The target is a DotD/TraH family lipoprotein from Moraxella, or possibly one domain of it.

Target sequence: MQKRFLPFVIGAGAVALTGCATTTHHINQANVQSYSPVEIIAQESQKAATAMQVLTKYRQAQSRTLDMRQASFENDKVYVDYIGKPRQLLASVAIKYGYRFIEVGNVRDLDTVNFTKVHGTPEDILINLNAKLGDTASIAINKQDKTITLIY

Starting binder sequence: GAREAREFLREKIDQAAPYLSKREVRRARRALRRAGGSLRRLLRAFALLKLFIFRRLKQVPPSEPEVDRRLKRILFDVKKATAEVAAEYERENS

Here is the predicted structure of the unmutated complex.
């Protein structure tokens, strides 16, 4: 009775060698192309494109993980110390919890906000930020569409 | 539409009423009644409620964190609805 099964080891090894072991690939920089065409600005664009490929791969592989990130928006408890622009805080929260960040209206530079040891869910943090904005802007959260909108 | 916005504003005034002065509640309710089906007047009524909530929030002491949290939630809902009504008003007057 034969119990030897070679294929998984060989297949996995071969595939892995092409992908994971080569993080030091001097990143070929899309090596099928000439190294010469890559300038500093093009290199920065290439790094962004590579990051987007990694994010796309994880999205395709793990839709359940996205659901958990989005559920954490209402259930995670965090402490926030933040001094900075509302836009940047909102964009960061959106990325972390799998929401889209949208800006509408007369987009402009808003005053810096200060959060010192604010505790709550990410949603609570945004509700607090909305109060700090007063009448200068508003925040909308759509949990069905998974959007966070800054309305000027 | 206007009917949904009116019912929403009535609901938020009722939710805010325990935290506002009697005079503020009367003014908000009067503004709602006088608005009728006018989106423009409804926006003014929403603005009045926002003003009262903002003023009250400045006065909530640290010893009353539940009041602070509740008012911020009501304010969040009111600001969102204000934006929705404003968008509807612009569509009807374009």
């Amino acid at each position: 009775m034969q119990k030897r099964f070679l294929p998984f080891v060989i297949g996995a090894g071969a595939v892995a060698l092409t992908g994971c072991a080569t993080t030091t690939h001097h990143i070929n920089q899309a090596n099928v192309q000439s190294y010469s065409p890559v300038e500093i600005i093009a290199q920065e664009s290439q790094k962004a494109a590579t990051a987007m490929q990694v994010l796309t791969k994880y999205r395709q592989a793990q839709s359940r993980t996205l659901d958990m990130r989005q559920a954490s928006f209402e259930n995670d408890k965090v402490y926030v110390d933040y001094i900075g622009k509302p836009r940047q805080l909102l964009a960061s929260v959106a990325i972390k919890y799998g929401y889209r960040f949208i800006e509408v209206g007369n987009v402009r530079d808003l005053d810096t906000v200060n959060f010192t040891k604010v505790h709550g869910t990410p949603e609570d943090i945004l509700i607090n930020l909305n109060a700090k904005l007063g009448d200068t802007a508003s925040i909308a959260i759509n949990k069905q569409d998974k959007t966070i909108t800054l309305i000027y | 539409g206007a009917r949904e916005a009116r019912e929403f504003l009535r609901e938020k005034i009722d939710q805010a009423a325990p935290y506002l002065s009697k005079r503020e509640v009367r003014r908000a309710r009067r503004a709602l009644r006088r608005a009728g089906g006018s989106l423009r007047r409804l926006l003014r009524a929403f603005a009045l409620l926002k003003l009262f909530i903002f003023r009250r929030l400045k006065q909530v002491p640290p010893s009353e964190p539940e009041v602070d949290r509740r008012l911020k939630r009501i304010l969040f809902d009111v600001k969102k609805a204000t934006a929705e009504v404003a968008a509807e008003y612009e569509r009807e007057n374009s």

All structures and binding changes here are computed predictions, not measurements.

The first variant makes the replacement Ala83Ile in the binder's fourth helix, where alanine rests against Ile151 on a target strand. Put simply, Ala83Ile is predicted to make this binder stick to the target more tightly. Isoleucine keeps the same partner, and its larger, branched side chain probably covers that greasy surface more fully. Although the binder's Phe76 loses touch with target Ile139, the variant becomes the parent sequence, against which new replacements are judged.

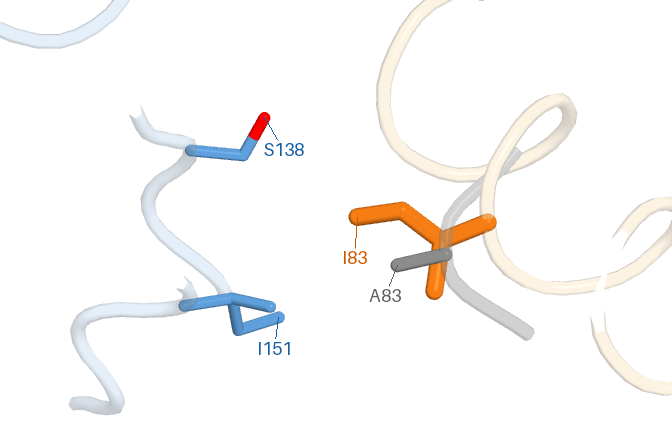
Ala83Ile beside target Ser138 and Ile151, with the old side chain in gray, the new one in orange and target residues in blue. Only one of the repeated predictions is pictured each time, with dashes for its possible hydrogen bonds; the text counts only contacts that most of the models share.

Arg73Val, also in the fourth helix, replaces an arginine that forms a salt bridge with target Glu123 and leans on Ile127. The bottom line is poorer predicted binding. Valine still meets Ile127, and the binder's Phe76 picks up target Ile139 and Ala140, but the salt bridge is gone. The extra packing apparently cannot make up for losing a long, charged side chain, so Arg73 stays.

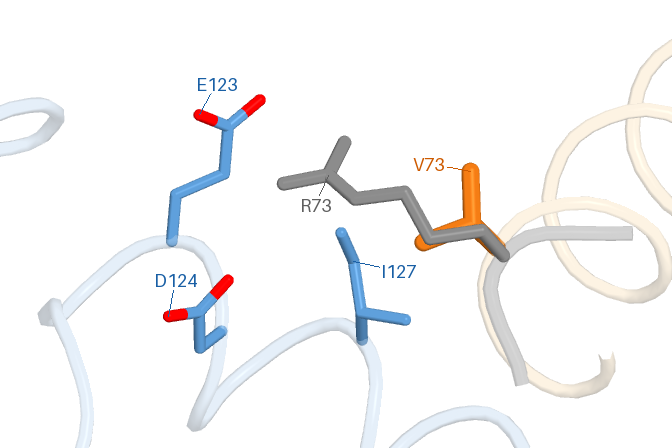
Arg73Val with target Glu123, Asp124 and Ile127.

Lys79Gln alters a well-connected residue of the same helix. The lysine hydrogen-bonds to the target backbone at Asn130, Gly134 and Ala137, also bonds to the Asn130 side chain, and lies against Asn130 and Ser138. If this replacement goes ahead, the parent sequence is expected to be the better binder by far. The variant has no reliable modelled placement on the target and is dropped. Lysine's positive tip suits a cluster of backbone oxygens where a helix gives way to a loop, and the shorter, neutral glutamine is probably a poor substitute.

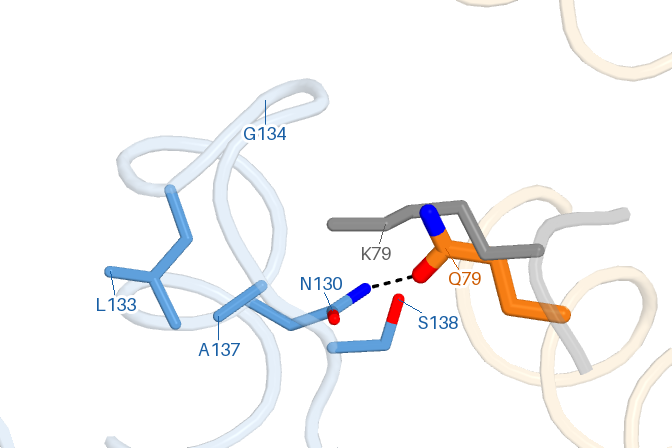
Lys79Gln among target Asn130, Leu133, Gly134, Ala137 and Ser138.

Leu75Lys changes a fourth-helix leucine that sits against Ala131 on the target's helix. This variant's predicted grip is much looser than before. No trustworthy bound arrangement emerges, so there are no new contacts to inspect. Alanine offers only a small nonpolar surface, and a lysine there may have to bury its charge without a partner. Leu75 is retained.

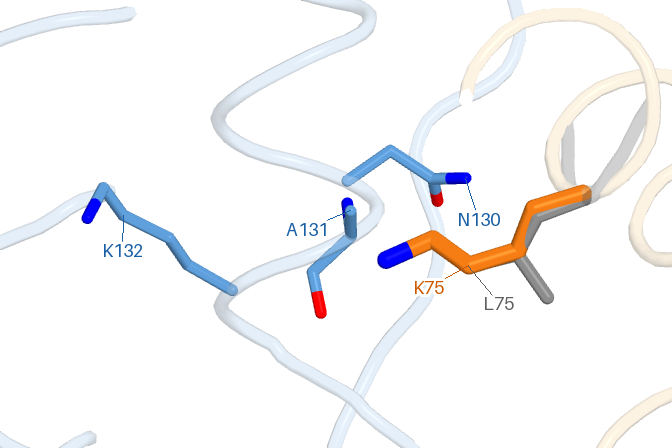
Leu75Lys, laid onto the parent's pose, with target Asn130, Ala131 and Lys132.

In the binder's third helix, Leu57Val shortens a side chain that only grazes target Ala131. Carrying Leu57Val, the binder is about unchanged in predicted binding relative to the parent sequence. Valine makes no consistent contact with the target, which suggests that the leucine's light touch contributes little. With nothing gained, the replacement is not carried forward.

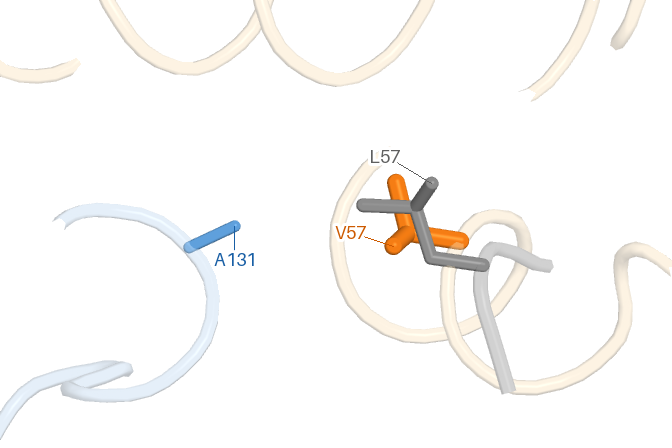
Leu57Val near target Ala131.

Lys50Arg, in the third helix too, exchanges one positive residue for another where lysine forms a salt bridge with Asp135 in the target's loop. In short, the replacement makes the modelled binder hold on more tightly. Arginine bridges to the same aspartate, so the contacts alone do not explain the gain. Its longer reach and flat guanidinium group may pair more comfortably with the carboxylate. Lys50Arg joins Ala83Ile in the parent sequence.

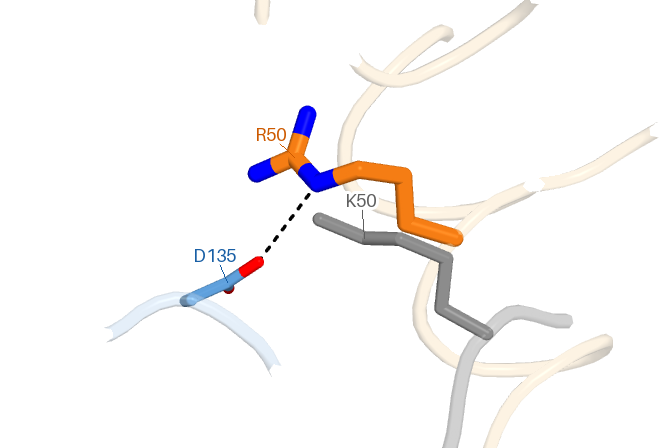
Lys50Arg with target Asp135.

One helical turn along, Phe54Arg replaces an aromatic ring that lies over target Gly134 and Asp135. The upshot is improved predicted binding. Arginine preserves the contact with Gly134 and adds a salt bridge to Asp135, while the binder shifts on the target. A likely reason is that its long side chain can still cover the glycine while answering the aspartate's charge, which phenylalanine cannot do. The parent sequence now carries Ala83Ile + Lys50Arg + Phe54Arg.

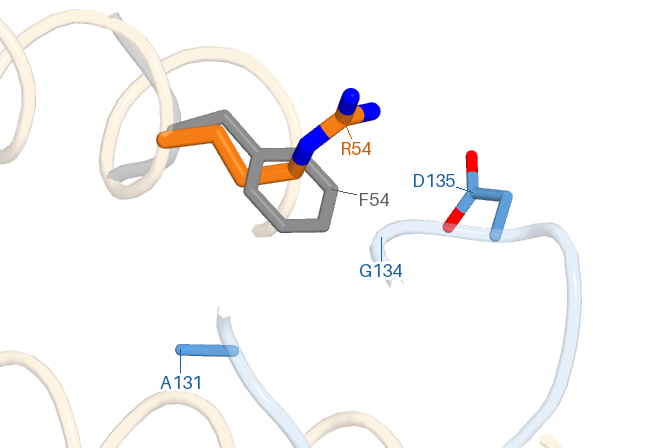
Phe54Arg with target Ala131, Gly134 and Asp135.

Back in the fourth helix, Phe76Met changes a ring nestled against Ile127 and Asn130 of the target's helix and Ile141 of a strand. Should it go ahead, the parent sequence is predicted to remain much the better binder. Methionine reaches the same residues, but the binder moves, and its Arg73 ends up near the like charge of target Lys143. A flexible chain probably supports this spot less well than a broad, rigid ring, and the repulsion may add to the cost. Phe76 stays.

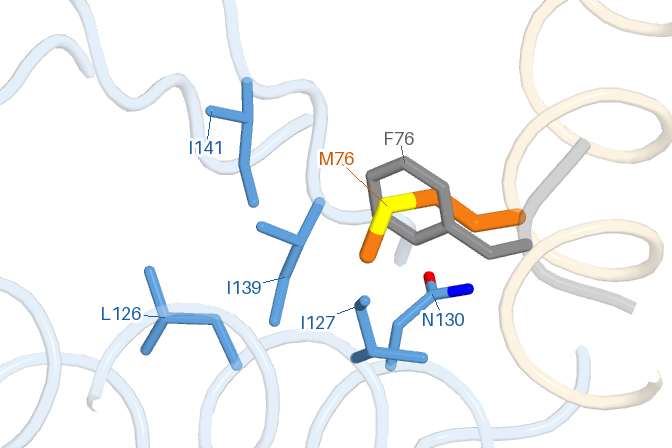
Phe76Met among target Leu126, Ile127, Asn130, Ile139 and Ile141.

Lys72Leu replaces a fourth-helix lysine that lies along target Asn128 and Ala131. The variant's computed hold on the target is far looser than before. Leucine touches Asn128 but loses Ala131, and the binder settles into a different position. The lysine has no salt bridge to lose, so its value may lie in a long, unbranched chain that spans this stretch of helix and leaves its charged end in water. The parent sequence keeps Lys72.

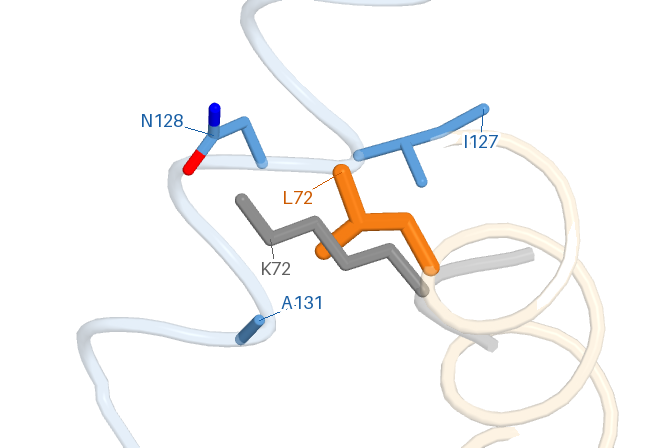
Lys72Leu with target Ile127, Asn128 and Ala131.

Arg73Phe puts a ring in place of the binder's arginine, which in the current parent sequence only brushes target Glu123 and Ile127. With this replacement, the binder is greatly impaired in predicted binding. Phenylalanine rests on Ile127 and the binder shifts, its Arg69 gaining a salt bridge to target Asp124 and its Phe76 reaching Ile139 and Ala140. These added contacts do not account for the decline. Since valine also fares worse here, a positive, water-friendly residue near the acidic Glu123 may matter more than its faint contacts suggest. Arg73 is kept.

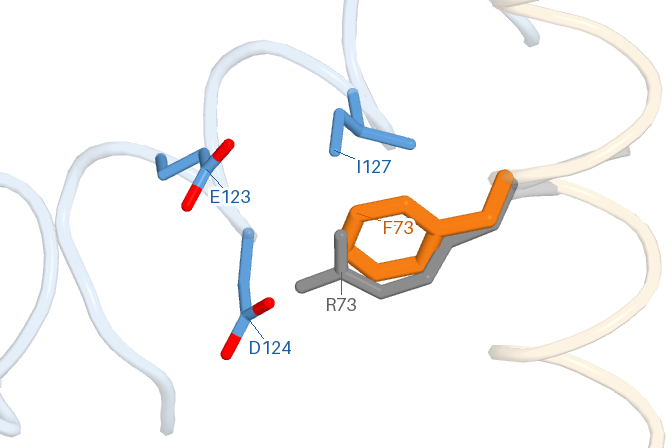
Arg73Phe with target Glu123, Asp124 and Ile127.

Lys79Phe swaps in an aromatic side chain for the binder lysine that hydrogen-bonds to target Asn130, Gly134 and Ala137. Put simply, it is predicted to make the binder stick far less tightly. The variant finds no dependable position on the target and is set aside. Phenylalanine cannot donate hydrogen bonds, so it would probably cover the backbone oxygens while leaving them unsatisfied.

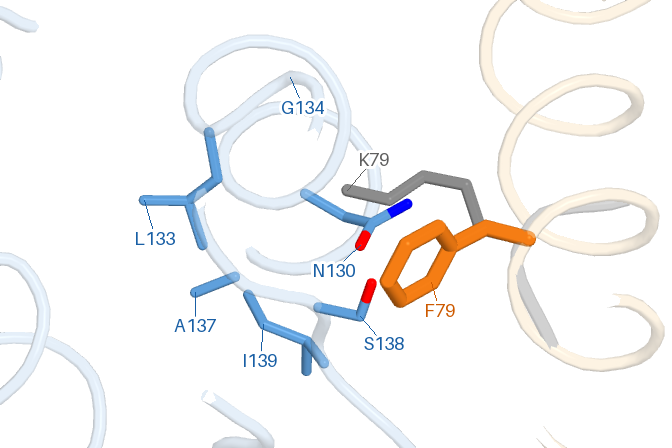
Lys79Phe, laid onto the parent's pose, with target Asn130, Leu133, Gly134, Ala137, Ser138 and Ile139.

Lys79Tyr offers a ring with a hydroxyl group in place of that same lysine and its bonds to the target's backbone. The bottom line is much poorer predicted binding. Again the bound structure is too uncertain to read, and Lys79 remains. With glutamine, phenylalanine and tyrosine all falling far short, the site seems to need a slender, positively charged donor, and polarity alone is not enough.

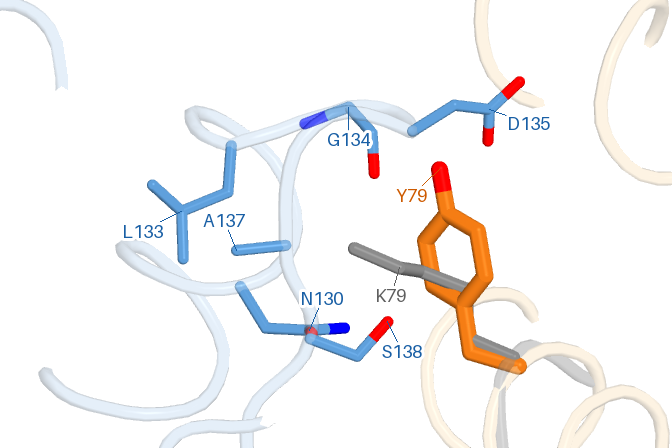
Lys79Tyr, laid onto the parent's pose, with target Asn130, Leu133, Gly134, Asp135, Ala137 and Ser138.

Lys72Glu reverses the charge of the binder residue lying along target Asn128 and Ala131. If it is adopted, the parent sequence is expected to outperform the result by a wide margin. No convincing complex is predicted, and the replacement is discarded. Glutamate may be unwelcome on a target face that carries Glu123, Asp124 and Asp135. Neutral leucine also does badly, however, so the shared cause could be the loss of lysine's reach, its positive charge or both.

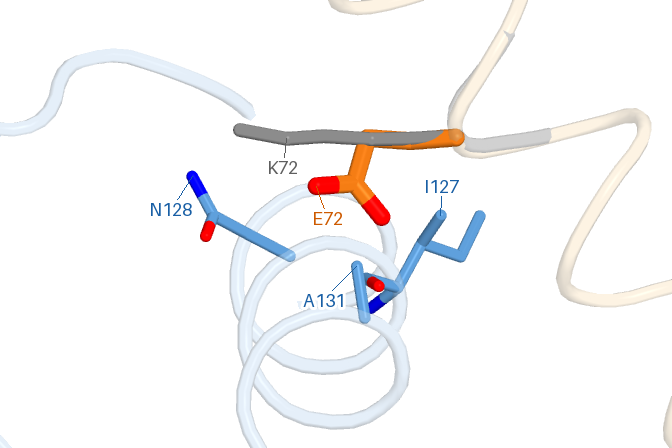
Lys72Glu, laid onto the parent's pose, with target Ile127, Asn128 and Ala131.

Ile83Ala restores the binder's original alanine where isoleucine now presses against target Ile151, leaving Arg50 and Arg54 in place. This variant's modelled grip is looser than before. Alanine scarcely reaches Ile151, the binder shifts, and its Phe76 regains target Ile139. This mirrors Ala83Ile and supports the idea that nonpolar bulk at position 83 still helps alongside the new arginines. Ile83 stays.

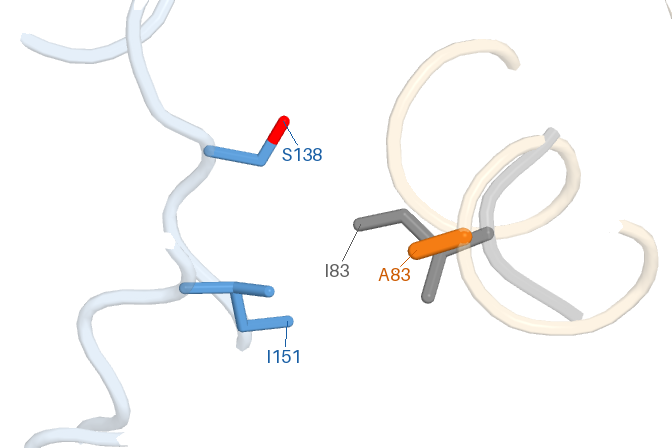
Ile83Ala beside target Ser138 and Ile151.

Phe76His substitutes a smaller, polar ring for the binder phenylalanine set against target Ile127, Asn130 and Ile141. Carrying it, the binder is severely impaired in predicted binding relative to the parent sequence. It cannot be placed on the target with confidence, so Phe76 is retained. Histidine keeps a ring and methionine keeps the greasiness, yet neither suffices, which suggests this site needs a side chain that is large, flat and nonpolar at once.

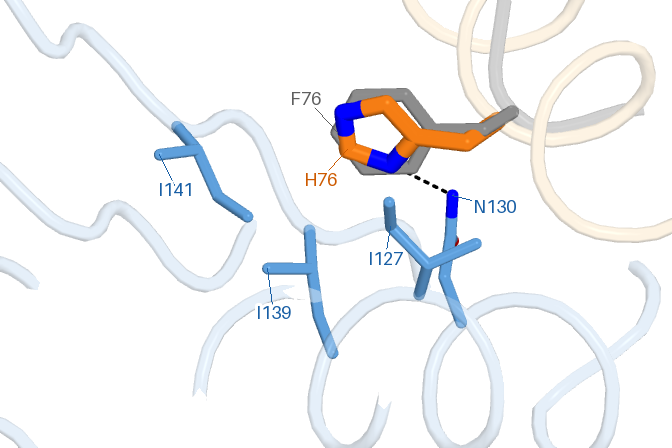
Phe76His among target Ile127, Asn130, Ile139 and Ile141.

The best design overall carries Lys50Arg + Phe54Arg + Ala83Ile. It is predicted to bind far better than the starting design, with a confidently modelled interface.

Final binder sequence: GAREAREFLREKIDQAAPYLSKREVRRARRALRRAGGSLRRLLRAFALLRLFIRRRLKQVPPSEPEVDRRLKRILFDVKKATIEVAAEYERENS

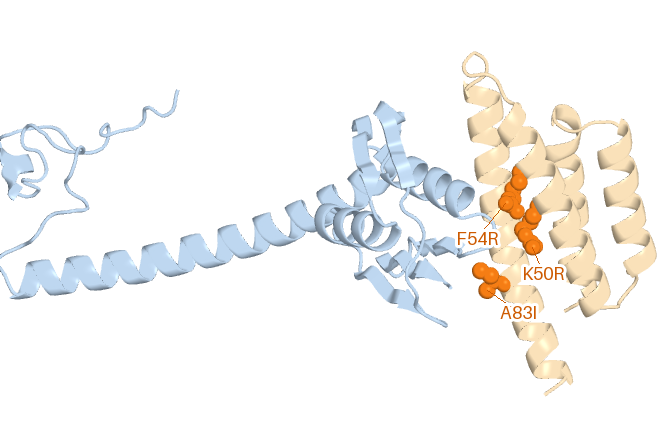
The whole final complex, with the target in pale blue, the binder in pale orange and side chains that differ from the start as orange spheres.

For this target, the predictions favor a binder whose fourth helix supplies both nonpolar packing and well-placed positive charge. They call for lysine at binder position 79 to bond with the target backbone at Asn130, Gly134 and Ala137, and phenylalanine at 76 against Ile127, Asn130 and Ile141. Along the target's helix, they prefer leucine at 75 over Ala131, lysine at 72 across Asn128 and Ala131, and arginine at 73 near Glu123. The predicted gains come from isoleucine at 83 against Ile151 and from arginines at 50 and 54 in the third helix, both paired with Asp135. Position 57 tolerates valine but gains nothing from it.

The predictions argue against neutral replacements at 79, a flexible or polar substitute at 76, lysine at 75, leucine or glutamate at 72, nonpolar residues at 73 and shrinking 83 to alanine. They favor keeping the fourth helix's central residues intact and improving the fit around them, since extra contacts elsewhere do not make up for disturbing them in these variants.